Researcher: The target is carboxymuconolactone decarboxylase from Chryseobacterium: MSQRINAFAMGNKSVNALHTMGYHVENSSIDNSFLELLYFRVSQMNGCAFCLDMHSKQLRAKGETEQRIFLISAWRECSFYTAKEKAGLLWAEQLTALNGKEIAEEIYQEVSSQFSETEMVDLTMAIIAINSYNRVNIAFGAEVGSYQVPEKN

The starting design is a 69-residue minibinder: MLTKKQRRLAEAMEQGNPEELYYYIKSYLKEKYGDNVSIEEFEKALDKISELVKKYGNDYEKIVEELYK

Predicted structure:
């Protein structure tokens, strides 16, 4: 898909604020490998091909297995995600597909049983951040497949 | 003359994908400041990059060259 707008070339302050929010989240209470797992699942739900390519590469670079990546859309049936991971995935799905509906108290209690209050806020903001990035990439288009994980020194 | 890593940053700027740029900007800052880059350093880098974009427009290799000075 060809690009519609180069949002970087506009020097957009709101895009910079999104970067800052992302940086805060990634230096928060939530483990970065877990964040990448959630980012991949949300990107899958939103159908962001660029984001799927990027986050799958990020996951592999962090040591994530192909099995966990390939099967994540069916996480409920799998024994190789922890209870905390499943709670985070459930929350990510709820917040990504709100569709004008309330979040059931049972779902909130199930998710919040795995996270502190601080973690719940950080997790929620992380899910909002990836949804925002997905939407920008989908709205303006991006060439898929070119992303390479930045080299470590 | 830009290194391979620096050219990738310039290419990412040309494509303008915000999420890709976010990861490359983080990589740049870790190279410059080490592993413990503060939010203030991160914000300052975003401001500097925005300033360079205003000055040099779509000359992304020049922007990266100036950023690494």
């Amino acid at each position: 898909m060809s690009q519609r707008i180069n949002a970087f070339a506009m020097g957009n302050k709101s895009v910079n604020a999104l970067h800052t929010m992302g940086y805060h989240v990634e230096n928060s209470s939530i483990d970065n490998s877990f964040l990448e797992l959630l980012y991949f699942r949300v990107s899958q739900m939103n159908g962001c091909a660029f984001c799927l390519d990027m986050h799958s590469k990020q996951l592999r670079a962090k040591g994530e297995t192909e099995q966990r990546i390939f099967l994540i859309s069916a996480w409920r049936e799998c024994s190789f995600y922890t209870a905390k991971e499943k709670a985070g995935l459930l929350w990510a799905e709820q917040l990504t597909a709100l569709n004008g509906k309330e979040i059931a108290e049972e779902i909130y209690q199930e998710v919040s049983s795995q996270f502190s209050e601080t973690e719940m806020v950080d997790l929620t903001m992380a899910i909002i951040a990836i949804n925002s990035y997905n939407r920008v990439n989908i709205a303006f288009g991006a060439e898929v497949g070119s992303y390479q994980v930045p080299e470590k020194n | 003359m830009l290194t391979k890593k620096q050219r990738r940053l310039a290419e990412a700027m040309e494509q303008g994908n915000p999420e890709e740029l976010y990861y490359y900007i983080k990589s740049y800052l870790k190279e410059k400041y080490g592993d413990n880059v503060s939010i203030e350093e991160f914000e300052k880098a975003l401001d500097k990059i925005s300033e360079l974009v205003k000055k040099y427009g779509n000359d992304y290799e020049k922007i990266v060259e100036e950023l690494y000075k």

Where do they meet?

Modeller: The binder's second and third helices lie against a helical surface including the target's Phe8, His19, Tyr23, Met54 and Tyr133. Its first helix reaches loops near both ends of the target chain. All structures and outcomes here are computed, not measured in a laboratory. Each variant is compared with the reference, the best design so far.

Researcher: The binder's Val53, in its third helix, rests against the target's Phe8 and Ala9. What does V53W do?

Modeller: It brings a predicted loss. Tryptophan keeps Ala9 but loses Phe8, probably because its rings cannot fit where valine does.

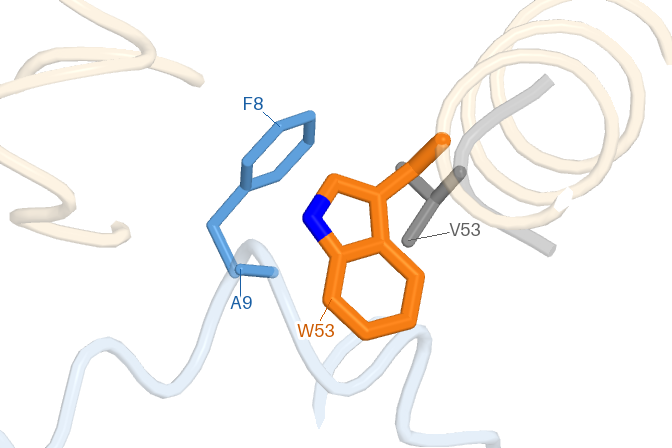
V53W beside the target's Phe8 and Ala9, with the old side chain gray, the new one orange and target residues blue. These views use one predicted model apiece and draw its polar contacts as dashes; only those that persist from model to model count as bonds in the text.

Researcher: In the second helix, the binder's Tyr23 hydrogen-bonds to the target's Glu36 and contacts Met54, His55 and Gln58. The binder's Tyr24 bonds to the Gln148 backbone and lies on Pro150. What about Y23M+Y24L?

Modeller: That is expected to be a weaker binder. Methionine only grazes the target and leucine finds no lasting contact. Neither can replace tyrosine's ring and hydroxyl, though their shares of the loss are unclear.

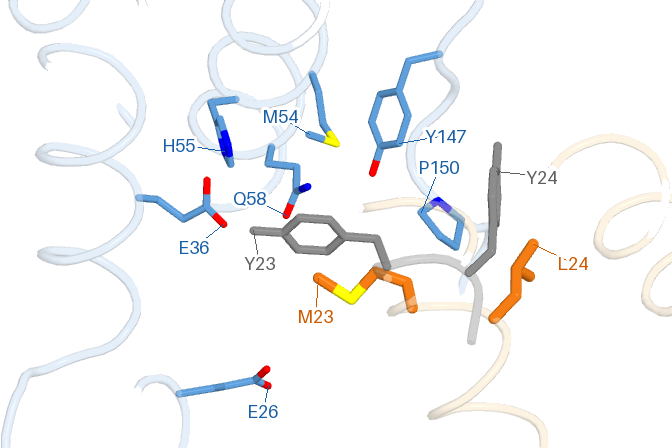
Y23M+Y24L near the target's Glu36, Met54, Gln58 and Pro150.

Researcher: And Y24T alone, at that contact with the target's Gln148 and Pro150?

Modeller: Again, a predicted loss. Threonine has a hydroxyl but engages neither residue, presumably because it is too short.

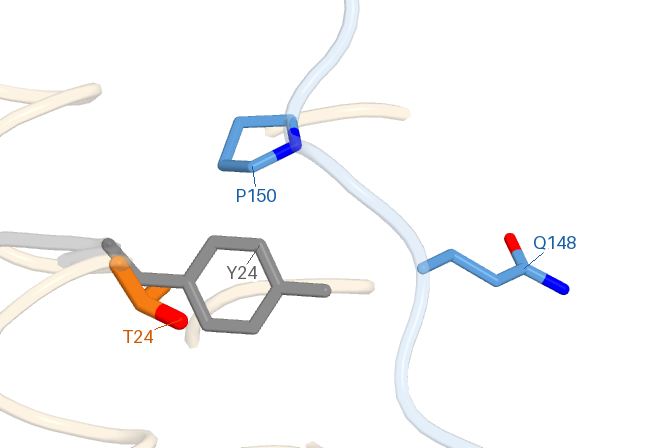
Y24T with the target's Gln148 and Pro150.

Researcher: The binder's Ser50, in the third helix, hydrogen-bonds to the target's Asn16. How does S50D fare?

Modeller: It gives a predicted gain and becomes the reference. Aspartate keeps the bond, and its charged carboxylate may be a better acceptor for the Asn16 amide.

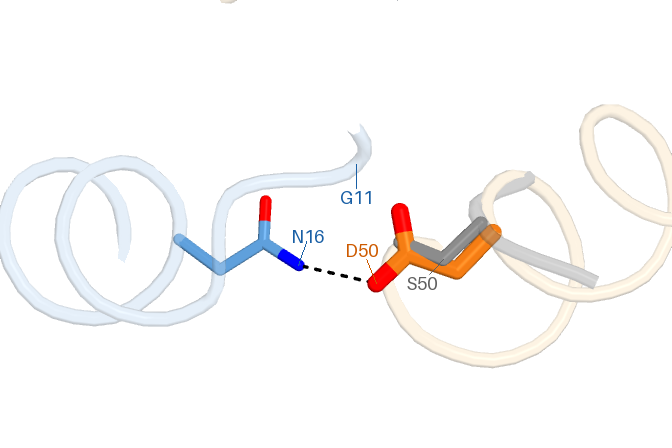
S50D with the target's Gly11 and Asn16.

Researcher: The binder's Arg8 hydrogen-bonds to the target's Gln148, and its Leu46 sits against the target's Asn16 and His19. What happens with R8P+L46G?

Modeller: The predicted loss is large. Neither new residue holds a contact, and both proline and glycine tend to destabilize helices, so either could be responsible.

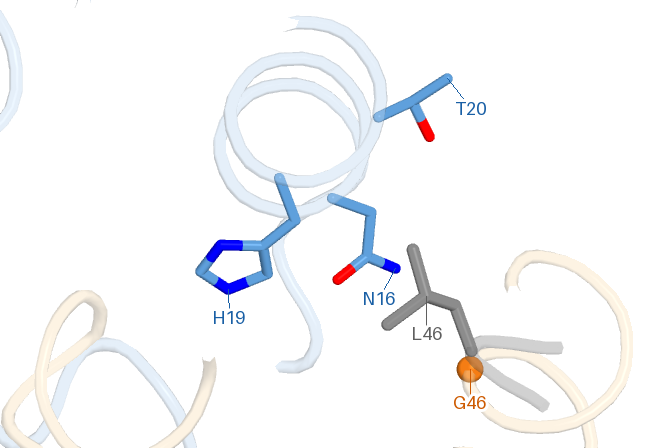
L46G with the target's Asn16, His19 and Thr20.

Researcher: R8N+F42K+I49Y changes that same arginine, plus the binder's Phe42, which covers the target's His19, Thr20 and Tyr23, and its Ile49, which touches the target's Phe8. The result?

Modeller: It is expected to be a much weaker binder. Asparagine loses the target's Gln148, lysine keeps only Tyr23, and tyrosine trades Phe8 for Ala9. Lost nonpolar packing plausibly contributes, but no substitution is isolated.

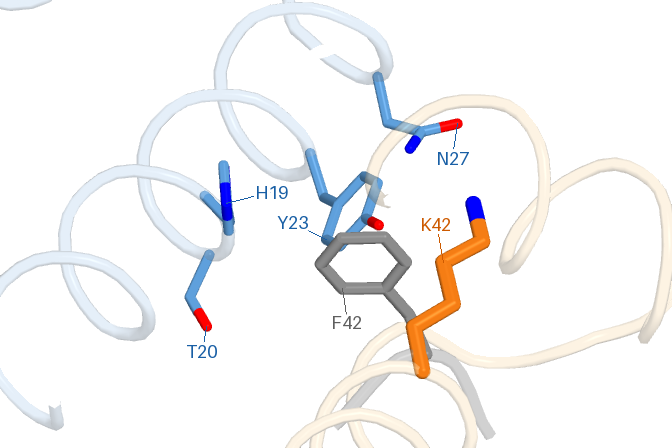
F42K with the target's His19, Thr20 and Tyr23.

Researcher: The binder's Pro18, opening the second helix, meets the target's Val15, Tyr133 and Val136, while its Val53 and Tyr60 touch the target's Phe8. What about P18K+V53F+Y60F?

Modeller: A large predicted loss follows, with no reliable binding arrangement to inspect. Burying lysine among nonpolar groups could be costly, as could crowding at position 53.

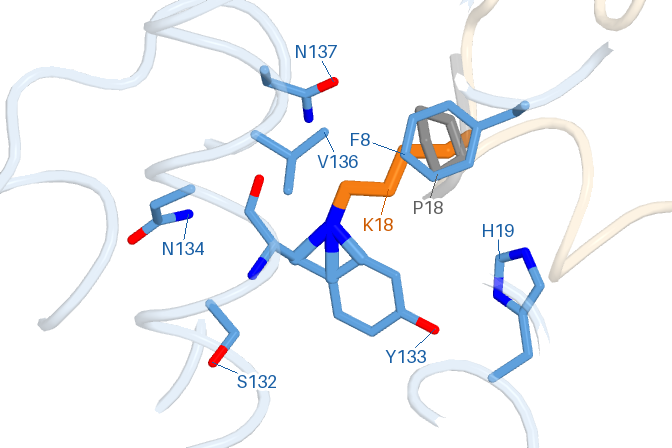
P18K with the target's Phe8, Tyr133 and Val136.

Researcher: Y23I+L46D replaces the binder's tyrosine by the target's Glu36, Met54, His55 and Gln58, and its leucine by Asn16 and His19. How does that compare?

Modeller: It is expected to be a weaker binder. Aspartate gains a hydrogen bond to the target's His19, but isoleucine reaches only Met54 and Pro150. The new bond apparently cannot offset what is given up.

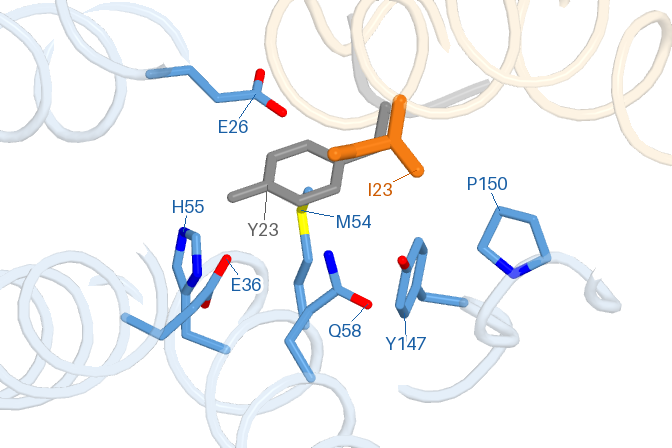
Y23I with the target's Glu36, Met54, His55 and Pro150.

Researcher: The binder's Lys5 bonds to the target's Glu151 backbone, and its loop residue Gly16 just brushes Gln3, Asn6, Ala7 and Phe8. What does K5A+G16I give?

Modeller: A large predicted loss, and the binder cannot be placed with confidence. Alanine cannot make lysine's bond, and branched isoleucine may not suit a tight turn beside the target.

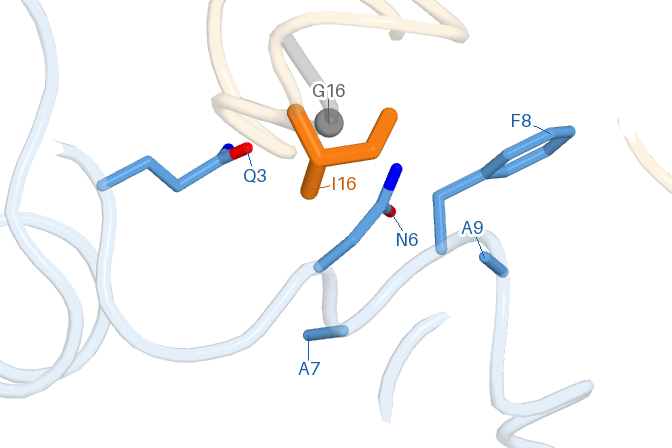
G16I with the target's Gln3, Asn6, Ala7 and Phe8.

Researcher: Y23Q+Y24H puts polar residues in place of the binder's tyrosines, which bond to the target's Glu36 and Gln148. What is the effect?

Modeller: The pair yields a predicted loss. Glutamine touches the target's Met54 and bonds to Gln58, and histidine stays on Pro150, but both original bonds vanish. Polarity without tyrosine's reach seems insufficient.

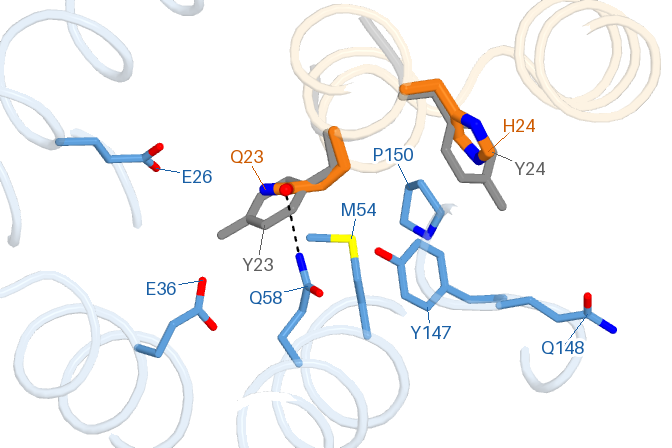
Y23Q+Y24H with the target's Glu36, Gln58, Gln148 and Pro150.

Researcher: The binder's Glu11 has no regular partner, and its Pro18 meets the target's Val15, Tyr133 and Val136. Its Tyr22 lies along the target's His19, Gly22, Tyr23, Glu26 and Tyr133, hydrogen-bonding to the middle three. What about E11K+P18L+Y22F?

Modeller: This is expected to be a stronger binder, and all three carry forward. Leucine keeps proline's partners and adds the target's Ala7 and Phe8. Phenylalanine retains most of the packing without the hydroxyl's bonds, and lysine stays unengaged. Better filling of a nonpolar pocket is a plausible reason, though the substitutions are not separated.

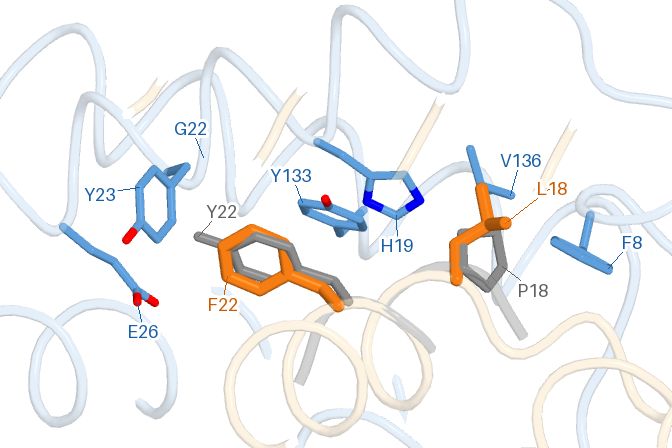
Y22F and P18L with the target's Phe8, His19, Tyr23 and Val136.

Researcher: The binder's Glu19 bonds to the target's His55 and contacts Met54 and Tyr133. Its Glu20 touches the target's Phe50 and Tyr147, and its Tyr60 touches Phe8. How does E19Q+E20D+Y60F do?

Modeller: The predicted loss is large, although each new residue keeps nearly the same partners. A few bonds shift elsewhere, but the contacts offer no clear explanation.

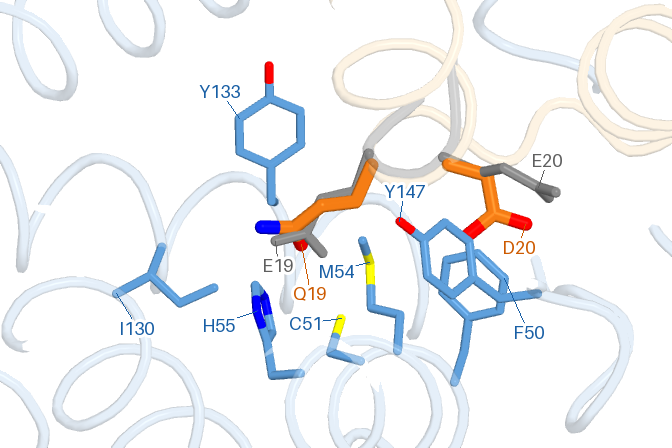
E19Q+E20D with the target's Phe50, Met54, His55 and Tyr147.

Researcher: And E19A alone, at that site by the target's Met54, His55 and Tyr133?

Modeller: Predicted binding is essentially unchanged, so the reference keeps glutamate. Alanine still touches Met54 and Tyr133, and the His55 bond seems dispensable. Perhaps it only repays the cost of burying a charge.

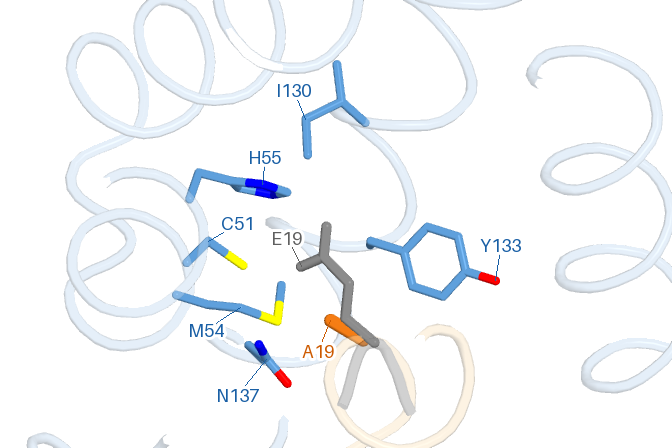
E19A with the target's Met54, His55 and Tyr133.

Researcher: F42Y adds a hydroxyl to the binder's ring against the target's His19, Thr20 and Tyr23. What follows?

Modeller: It is expected to be a much weaker binder. The ring loses Thr20 and the hydroxyl finds no hydrogen bond, suggesting a snug site with no room for an unpaired polar group.

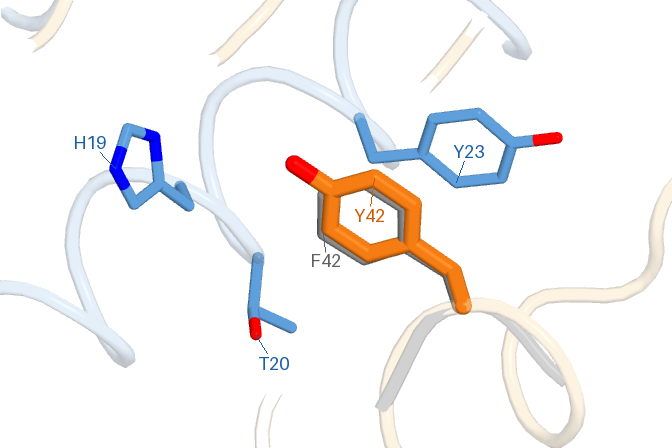
F42Y with the target's His19, Thr20 and Tyr23.

Researcher: Y24F removes a hydroxyl where the binder bonds to the target's Gln148 backbone and lies on Pro150. What then?

Modeller: That carries a large predicted loss. The ring stays on Pro150, but the bond goes, as do those from the binder's Lys5 and Arg8 to the same loop's backbone. Every replacement tried here loses the Gln148 bond, so the hydroxyl probably helps pin the loop.

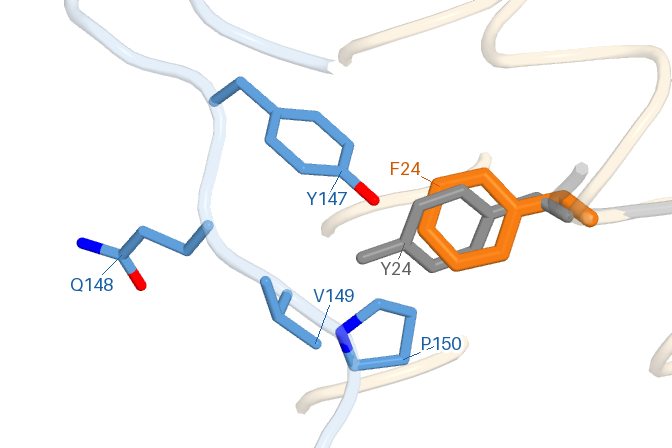
Y24F with the target's Tyr147, Gln148, Val149 and Pro150.

Researcher: The binder's loop residue Asn17 touches the target's Phe50, and its Glu19 still meets Met54, His55 and Tyr133. What about N17S+E19G?

Modeller: The result is a predicted gain, and this becomes the reference. Serine keeps Phe50, while glycine hardly touches the target. The binder's Lys5 adds a bond to the target's Asn153, and its Tyr23 reaches Pro150. Smaller residues may let the helix settle better, but since alanine at 19 is neutral, removing glutamate is unlikely to be the whole explanation.

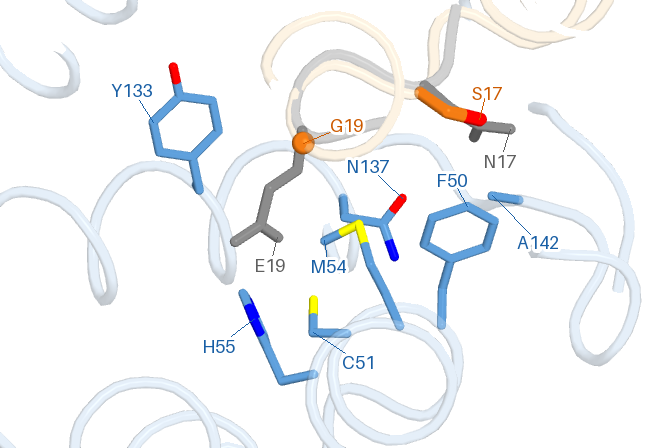
N17S+E19G with the target's Phe50, Met54, His55 and Tyr133.

Researcher: In the third helix, the binder's Ile39 contacts the target's Tyr23 and His24, and its Glu43 contacts Thr20. How does I39Y+E43Y fare?

Modeller: It is expected to be a weaker binder. The tyrosines add contact with the target's Asn27 and a bond to His24, but the binder's Phe42 loses Thr20. The extra bulk may displace that ring.

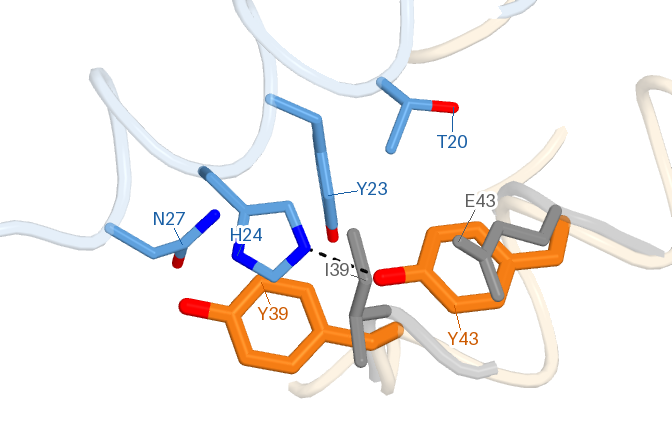
I39Y+E43Y with the target's Thr20, Tyr23, His24 and Asn27.

Researcher: The binder's Met13, in the first helix, lies on the target's Phe8 and bonds through its backbone to Asn6. What does M13V do?

Modeller: It causes a large predicted loss. Valine keeps both contacts, but the binder's Glu14, Leu18 and Glu20 each lose one. A short, branched side chain may fill the space poorly and shift its neighbours.

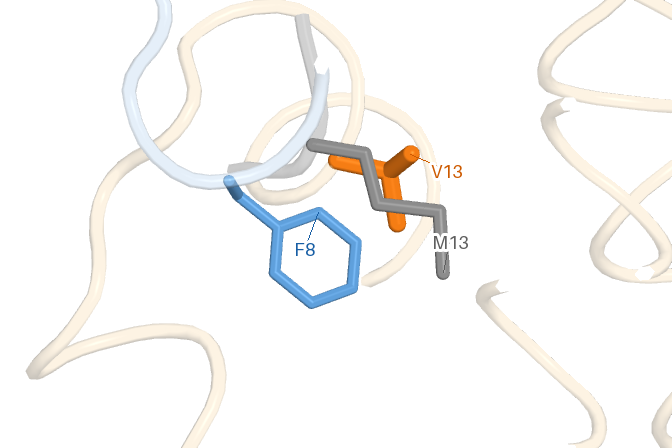
M13V with the target's Phe8.

Researcher: The binder's Gly16 skims the target's Gln3 and Asn6 through Phe8, its Gly19 skims Met54 and Tyr133, and its Leu46 contacts Asn16 and His19. What about G16S+G19M+L46A?

Modeller: Expect a much weaker binder. Serine bonds to the target's Ala7 and Phe8 backbone, and methionine reaches Tyr39, Met54, His55 and Tyr133. However, alanine loses leucine's contacts, and the binder's Leu18 and Tyr23 shed some packing. Crowding or the missing leucine could outweigh the additions.

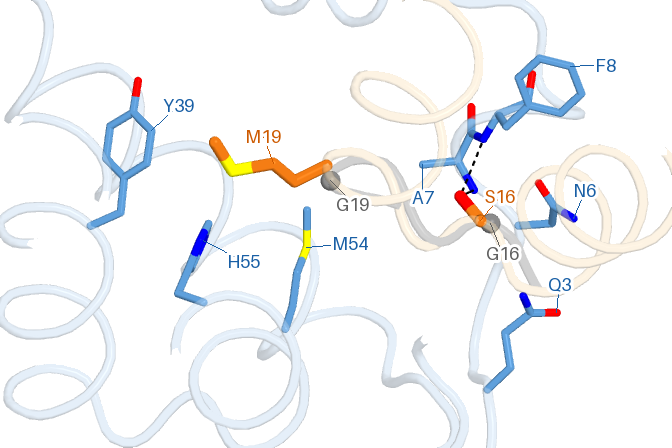
G16S+G19M with the target's Ala7, Phe8, Tyr39 and Met54.

Researcher: Which design comes out best overall?

Modeller: The one carrying E11K+N17S+P18L+E19G+Y22F+S50D: MLTKKQRRLAKAMEQGSLGELFYYIKSYLKEKYGDNVSIEEFEKALDKIDELVKKYGNDYEKIVEELYK

It is expected to be a much stronger binder than the start, with a confidently modelled interface in which its Asp47 and Asp50 also form salt bridges with the target's Lys13.

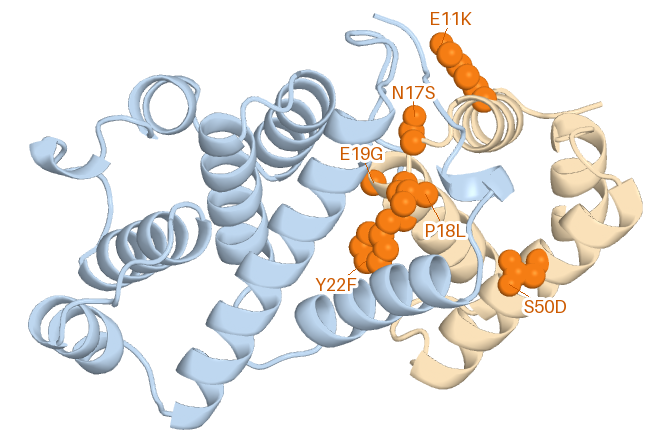
The final complex, with the target pale blue, the binder pale orange and side chains that differ from the start as orange spheres.

Researcher: So what does this target want from a binder?

Modeller: The predictions favor nonpolar packing around the target's Phe8, supplied by the binder's Met13, Leu18 and Val53, and along the target helix bearing His19, supplied by Phe22, Phe42 and Leu46. They favor tyrosines at binder positions 23 and 24, bonding to the target's Glu36 and Gln148 backbone, and aspartate at 50, facing Asn16 and Lys13. The best design also keeps Lys5 and Arg8 against the target's C-terminal loop, with small residues at binder positions 16, 17 and 19.

The clearest things to avoid are removing the hydroxyl at 24, adding one at 42, valine at 13 and tryptophan at 53. Evidence from combined substitutions is less certain, but it argues against shrinking Leu46, replacing Gly16, placing lysine at 18 or 42, and enlarging both 39 and 43.